# Shaping a minibinder for a Chryseobacterium DUF4279 protein

The target is a DUF4279 domain-containing protein from Chryseobacterium. Its binding site combines a stretch of helix with neighbouring loops and part of a strand.

Target sequence: MTEYILKIEASKQFFPQITSVLGIEPSKTDYAWELSIKENDEVFTKAIPYFISLIEHKRSELEKIGITGGSVSVWLYKVYIGQCNMEFSPAEMKLLSDHDITLCVSCWEDVKDDQVEKNR

Starting minibinder, 75 residues: MKKKFSKKIKFRVLVFNEKGEKVDVLDADQKKLKKLLKSGKELLIVVLNPKKTKVYGMYFVENKKKAKKILERLR

Predicted structure:
Amino acid sequence: MTEYILKIEASKQFFPQITSVLGIEPSKTDYAWELSIKENDEVFTKAIPYFISLIEHKRSELEKIGITGGSVSVWLYKVYIGQCNMEFSPAEMKLLSDHDITLCVSCWEDVKDDQVEKNR
Amino acid sequence: MKKKFSKKIKFRVLVFNEKGEKVDVLDADQKKLKKLLKSGKELLIVVLNPKKTKVYGMYFVENKKKAKKILERLR
């Protein structure tokens, strides 16, 4: 399972203003403003270009409510079995760099009893 | 056959050139999305609620086979 998250760290009182600026409702607001995109049965990529498209013309408005460059990050959470392969294209890496956005990756192997018993 | 999209679903479409660079961002209903899918361009299709405030999912279309799969779900 793969999940991409646009994460914006801010005081909770500013979450409605972030939603108004971006025009998109968050998926989760427990600790930060988070927009989550989960993979499903259909292959999809390009979450990074989409996240950038939401914020690239909104930085000035975000700054007016106290959201600075370091408060915005993209997270990739991956729960995998066996092999974990990830690909980040040069175009995606350039987008992150040009917008000064950190990509954070958290991977967790899902290990089951029958998989633990298999020796190679 | 997969389920049809609801008639009220809206789309935001990112259009990419052959270098993988985003060159356009468009809002689309199902009629306009049909035209975009037939154009042969690489597209990221963002599925939105009727008010365009909530993301339901995404599809990247880089070839005619994937474009046909999405076309079959449009009304």

Every structure and binding effect described here is computed, and none is measured.

At the start, binder Leu14 and Phe16 cover target Pro49, while binder Leu14, Val46, Val55 and Met58 gather around target Tyr50. Target Lys46 rests against binder Phe16, Leu44 and Phe60. Each design is made from, and compared with, the best so far, called the parent sequence.

## Around target Lys46

True or false: changing binder Met58 to Leu, Phe60 to Asn and Arg73 to Gln strengthens predicted binding? False; it gets much weaker, and the parent stays. In the parent, Met58 lies against target Ile37 and Tyr50, Phe60 meets target Lys46, and position 73 has no lasting contact. The variant cannot be placed reliably on the target. Shortening one nonpolar side chain and making another polar may remove too much packing from the fourth strand.

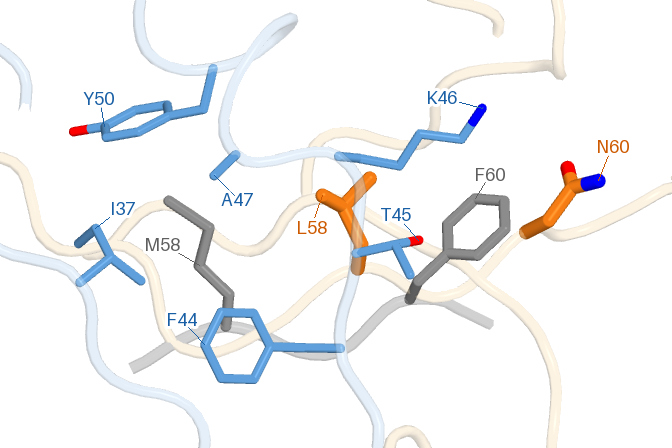
Met58 to Leu and Phe60 to Asn on the parent's pose near target Ile37, Lys46 and Tyr50, with old side chains gray, new ones orange and target residues blue. In every panel, a dashed line is a polar contact in that particular model; the discussion ignores those that don't recur across predictions.

Where does the design with Gly20 to Asp and Phe60 to Tyr belong: stronger binder, weaker binder or no change? Stronger binder, by prediction, and it becomes the parent sequence. Gly20, in a binder loop, only grazes the target. Asp20 forms a salt bridge with target Lys46, hydrogen bonds to Ser89 and rests on Ala91. Binder Tyr60 keeps the packing against Lys46 and adds a backbone hydrogen bond with target Glu42. Giving the lysine a negative partner is a plausible benefit, though neither change is tested alone.

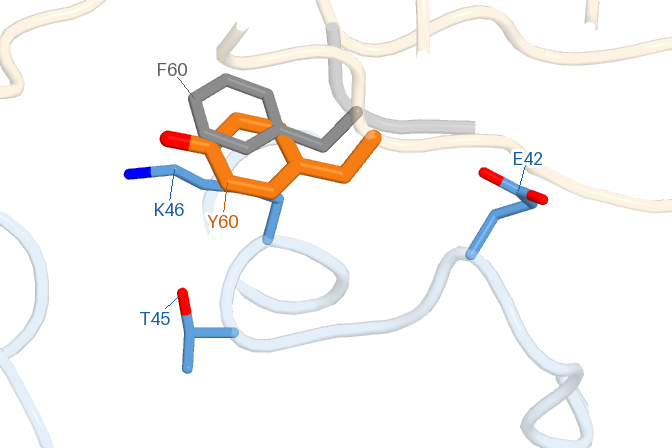
Phe60 to Tyr beside target Glu42, Thr45 and Lys46.

Is a design with Asp20 to Glu, Lys22 to Ile and Tyr60 to Trp likely to gain or lose affinity? It is predicted to lose affinity and is set aside. The longer Glu20 still pairs with target Lys46 but loses Ser89 and Ala91. Ile22 trades a salt bridge with target Glu56 for packing against Pro49 and Leu95. Trp60 stays on target Lys46 without the backbone bond, and binder Leu14 and Phe16 lose touch with target Tyr50 and Lys46, respectively. The new contacts apparently fail to repay these losses.

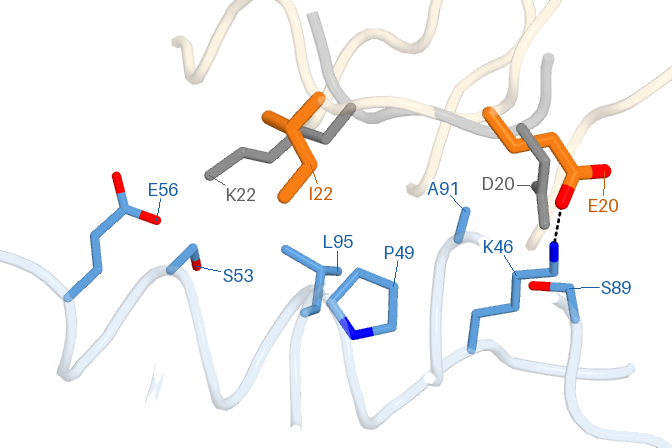
Asp20 to Glu and Lys22 to Ile with target Lys46, Pro49, Glu56, Ser89 and Leu95.

Is it true that Ile9 to Asp, Lys32 to Glu and Tyr60 to Phe strengthen binding? No, modelled binding is far weaker, so the parent stands. Binder positions 9 and 32 make no stable contact before or after. Phe60 still meets target Lys46, with its backbone bond now going to Phe44. Elsewhere, binder Asp20 loses its bonds to target Lys46 and Ser89, and binder Lys22 loses its salt bridge. Those losses could explain the drop, but which change causes them is unclear.

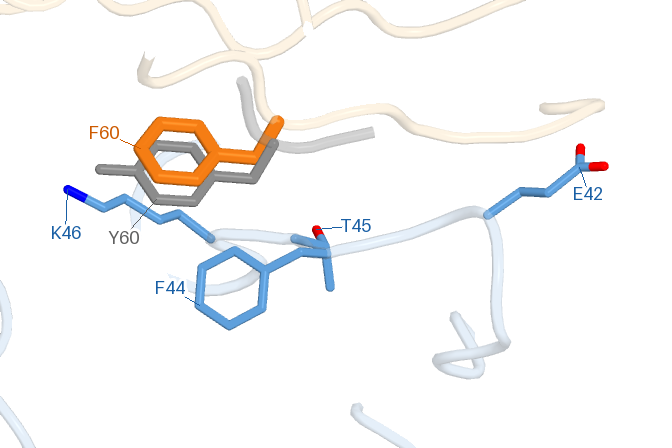
Tyr60 to Phe near target Glu42, Phe44 and Lys46.

## The binder's strands and the target helix

Do Leu14 to Met, Phe16 to Ile and Lys69 to Glu make a stronger binder, a weaker one or no difference? A much weaker one in the prediction, and the changes are dropped. The parent's Leu14 and Phe16 cover target Lys46, Pro49 and Tyr50, while its Lys69 only brushes target Glu42. No dependable bound arrangement emerges for the variant. Aromatic rings stack well on proline, so losing the Phe16 ring may contribute.

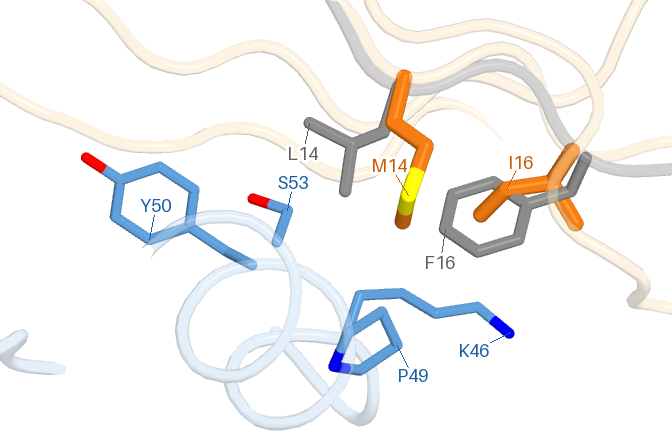
Leu14 to Met and Phe16 to Ile on the parent's pose, with target Lys46, Pro49 and Tyr50.

Should we expect a gain or loss of affinity from Asp24 to Glu, Leu44 to Asn and Thr53 to Asn? A gain is predicted, and all three enter the parent sequence. Asn44, on the third strand, keeps the packing against target Lys46 and adds a hydrogen bond to its backbone, which leucine's side chain cannot do. Asn53 preserves a backbone bond with target Glu25, and binder position 24 remains without a steady partner.

The fourth strand also engages further: binder Met58 reaches target Thr45, Tyr59 meets target Val43, and Tyr60 pairs backbones with target Phe44. The benefit may come from this closer overall fit.

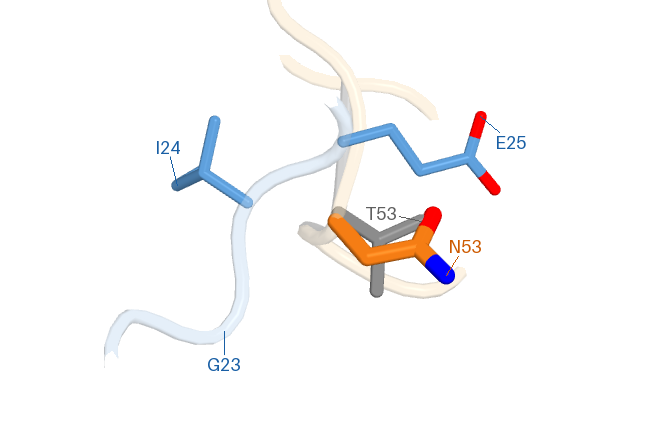
Thr53 to Asn beside target Gly23, Ile24 and Glu25.

True or false: Asn44 to Thr, Val46 to Ile and Met58 to Ile improve binding? False; computed binding falls sharply, and the parent is kept. These binder positions normally supply the bond to the target Lys46 backbone and much of the packing around Tyr50. The variant has no trustworthy pose. All three new side chains branch close to the backbone, and may lack the reach or shape this patch needs.

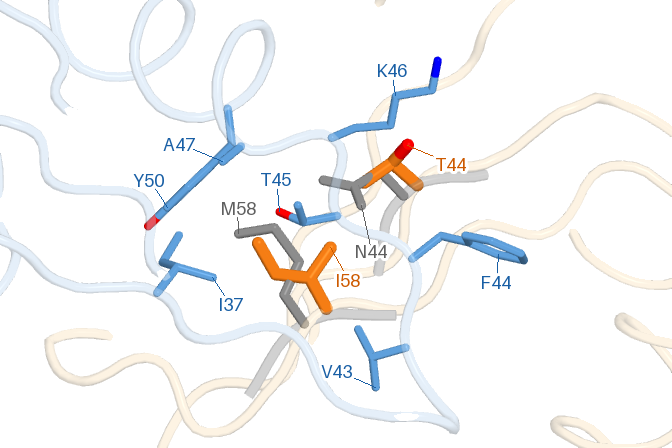
Met58 to Ile and Asn44 to Thr with target Ile37, Thr45, Lys46 and Tyr50.

Which bin fits Asn44 to Gln with Met58 to Ile: stronger, weaker or unchanged? Much weaker, as modelled, so neither is retained. Gln44 keeps the contacts with target Lys46 and adds a hydrogen bond to Thr45. However, Ile58 lacks methionine's contact with target Ala47, and binder Tyr60 comes away from Thr45. Close packing may matter more here than an extra hydrogen bond.

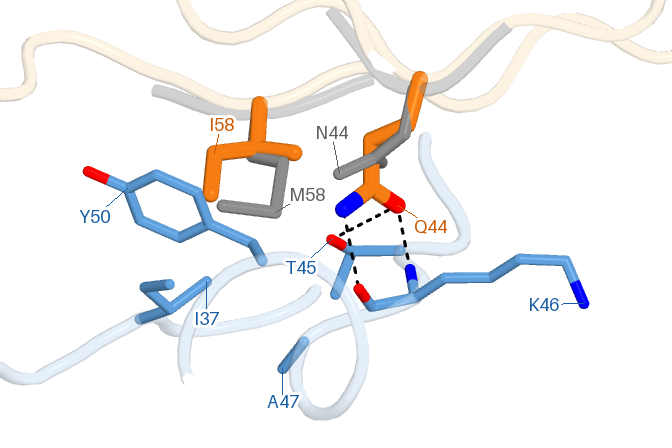
Met58 to Ile and Asn44 to Gln with target Thr45, Lys46, Ala47 and Tyr50.

Will Phe16 to Glu, Glu42 to Asp and Val46 to Thr raise or lower the binder's affinity? A large loss is predicted, leaving the parent in place. Binder Phe16 covers target Lys46 and Pro49, binder Val46 meets target Tyr50, and binder Glu42 is marginal. The variant finds no convincing position, plausibly because polar groups replace two nonpolar contacts and are costly to bury.

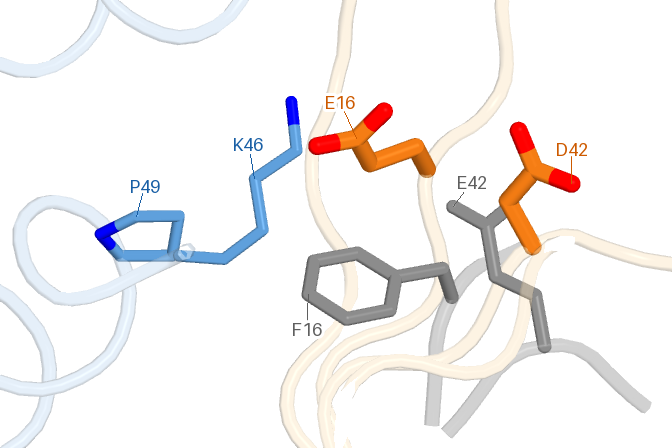
Binder Phe16 to Glu and Glu42 to Asp with target Lys46 and Pro49.

Is it true that Phe16 to Tyr, Asn44 to Gln and Asn53 to Ser tighten binding? No, predicted binding weakens greatly, and the design is discarded. Tyr16 keeps target Pro49 but loses Lys46, Gln44 again bonds to target Thr45, and Ser53 holds the backbone bond with target Glu25. Binder Glu42 and Tyr60 gain polar contacts with Lys46, yet Tyr60 leaves Thr45. Both Gln44 designs share that loss, suggesting the longer amide disturbs its neighbour.

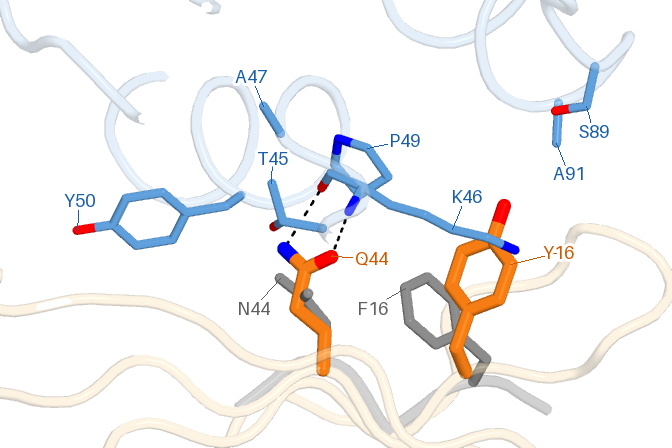
Asn44 to Gln and Phe16 to Tyr near target Thr45, Lys46 and Pro49.

## The rim and the centre

Are Val25 to Gln, Glu42 to Met and Lys52 to Asp a recipe for a stronger, weaker or unchanged binder? A far weaker one is predicted, and the parent carries on. In the parent, these residues only skim the target, at Ser53, Lys46 and the Gly23–Ile24 loop respectively. The variant nevertheless has no reliable pose, which such light contacts do not explain.

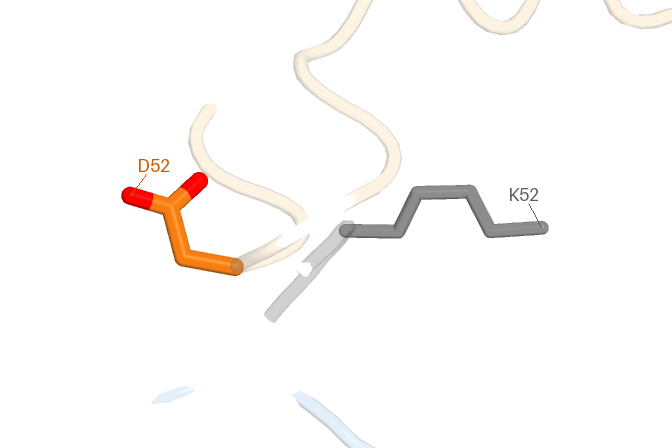
The binder change Lys52 to Asp in close-up.

Is affinity likely to rise or fall with Leu14 to Tyr, Asn44 to Thr and Tyr60 to Glu? It is expected to fall steeply, so none is kept. The parent uses Leu14 against target Pro49 and Tyr50, Asn44 against target Lys46, and Tyr60 along target Phe44 to Lys46. With no credible complex to inspect, we can only infer that crowding at 14, shorter reach at 44 or the missing ring at 60 hurts.

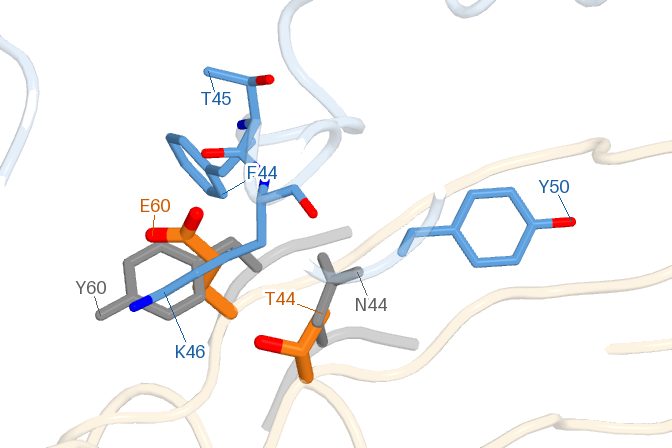
Tyr60 to Glu and Asn44 to Thr with target Phe44, Thr45 and Lys46.

True or false: binder changes Lys19 to Arg, Lys22 to Val and Glu42 to Thr strengthen binding? True, predicted binding improves, and this becomes the parent sequence. Neither loop lysine has a steady contact beforehand, as Lys22's earlier salt bridge has lapsed. Arg19 now brushes target Ala91 and Val22 brushes target Pro49, while Thr42 gives up a faint contact with target Lys46. These small differences leave the gain unexplained.

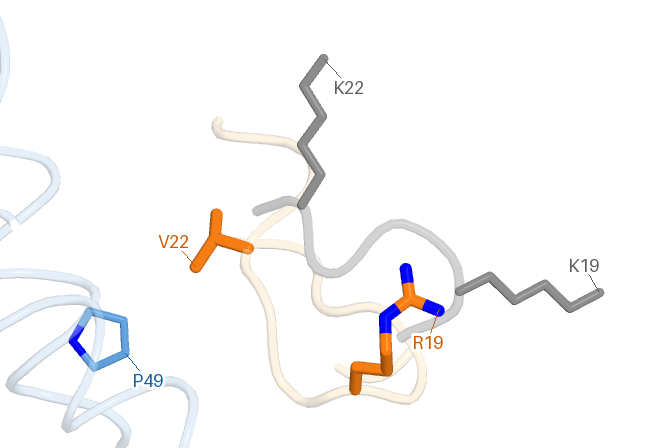
Lys22 to Val and Lys19 to Arg with target Pro49, the old binder laid onto the new pose.

How would you sort Glu21 to Leu with Asn44 to Tyr: stronger, weaker or no change? Much weaker in the computation, and the parent remains. Binder position 21 grazes target Ala91 either way. Tyr44 keeps the bond to the target Lys46 backbone and spreads onto Thr45 and Tyr50. Meanwhile, binder Met58 loses target Thr45 and Ala47, and binder Asp20 loses target Ser89. The large ring may make its contacts at the expense of others.

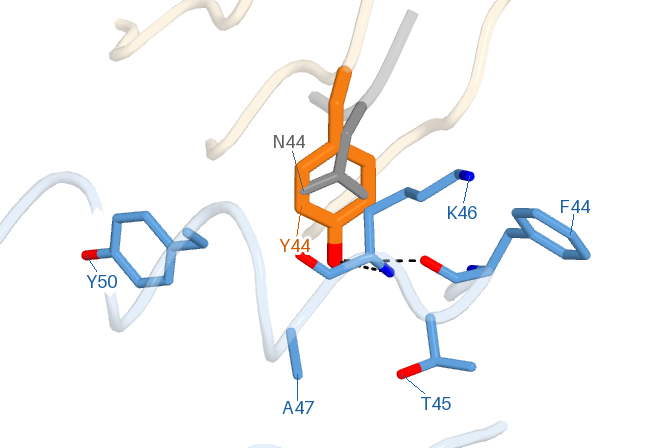
Asn44 to Tyr among target Thr45, Lys46, Ala47 and Tyr50.

Does a design with Phe16 to Leu and Glu21 to Leu stand to gain or lose affinity? It is predicted to lose a great deal and is not kept. The parent's Phe16 lies on target Lys46 and Pro49, whereas its Glu21 hardly reaches Ala91. The variant's placement is uncertain. Leucine may be a poor substitute for the flat ring, although Leu21 also appears in the previous design and could share the blame.

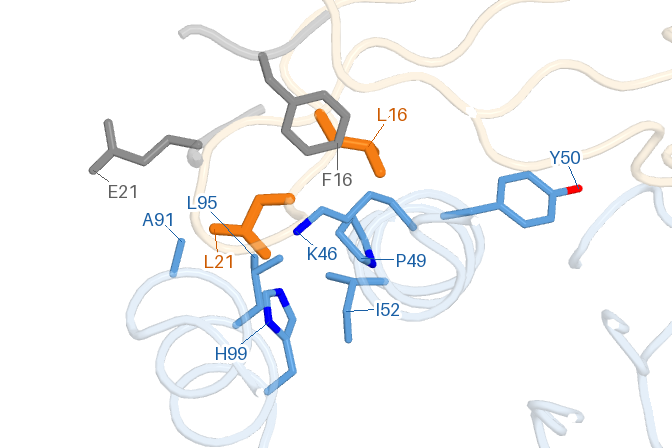
Phe16 to Leu and Glu21 to Leu on the parent's pose, with target Lys46, Pro49 and Ala91.

Is it true that Leu14 to Pro and Glu21 to Asp improve binding? No, modelled binding is much weaker, and the parent holds. Binder Leu14 normally meets target Pro49 and Tyr50, while position 21 is peripheral. No well-defined complex results. Proline lacks a backbone amide hydrogen and fits poorly within strands, so it may distort the first strand as well as remove packing.

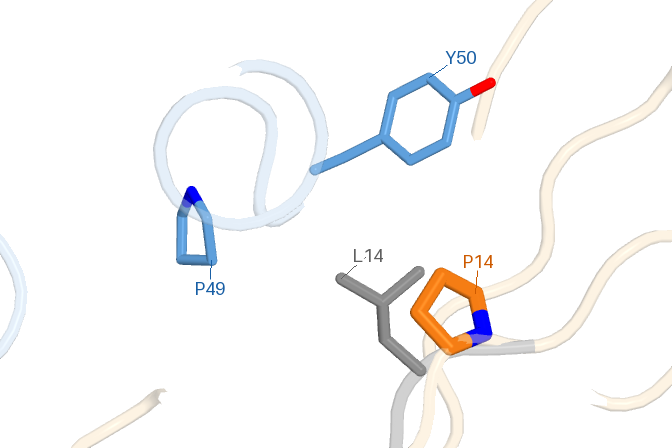
Leu14 to Pro with target Pro49 and Tyr50.

## The whole interface

The best design carries Lys19 to Arg, Gly20 to Asp, Lys22 to Val, Asp24 to Glu, Glu42 to Thr, Leu44 to Asn, Thr53 to Asn and Phe60 to Tyr. It is predicted to bind far better than the start, with a confidently modelled interface.

Its sequence: MKKKFSKKIKFRVLVFNERDEVVEVLDADQKKLKKLLKSGKTLNIVVLNPKKNKVYGMYYVENKKKAKKILERLR

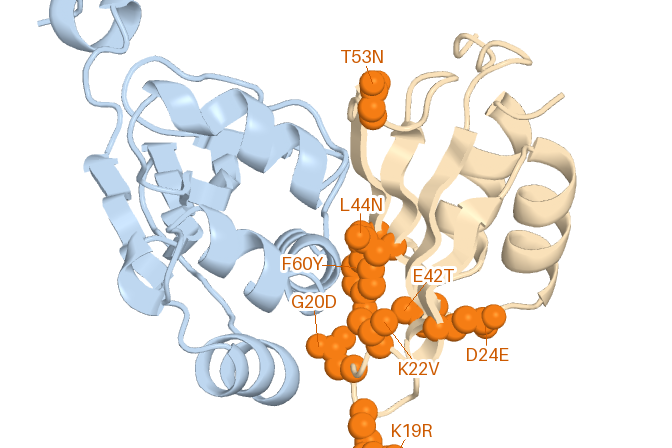
The final complex, with the target pale blue, the binder pale orange and side chains that differ from the start as orange spheres.

The predictions favor a closely fitted nonpolar surface over target Pro49 and Tyr50, built from binder Leu14, aromatic Phe16, small Val46 and Val55, and flexible Met58. Around target Lys46, they favor a short acid at binder position 20, a short amide at 44 and tyrosine at 60. Backbone bonds from binder positions 53 and 60 to target Glu25 and Phe44, and binder Tyr59 against target Val43, complete the interface.

They disfavor designs that reshape the nonpolar patch or make it polar, put proline in the first strand, or enlarge Asn44, even when new contacts appear. Since every design combines changes, these preferences are firmer for the combinations than for any single residue.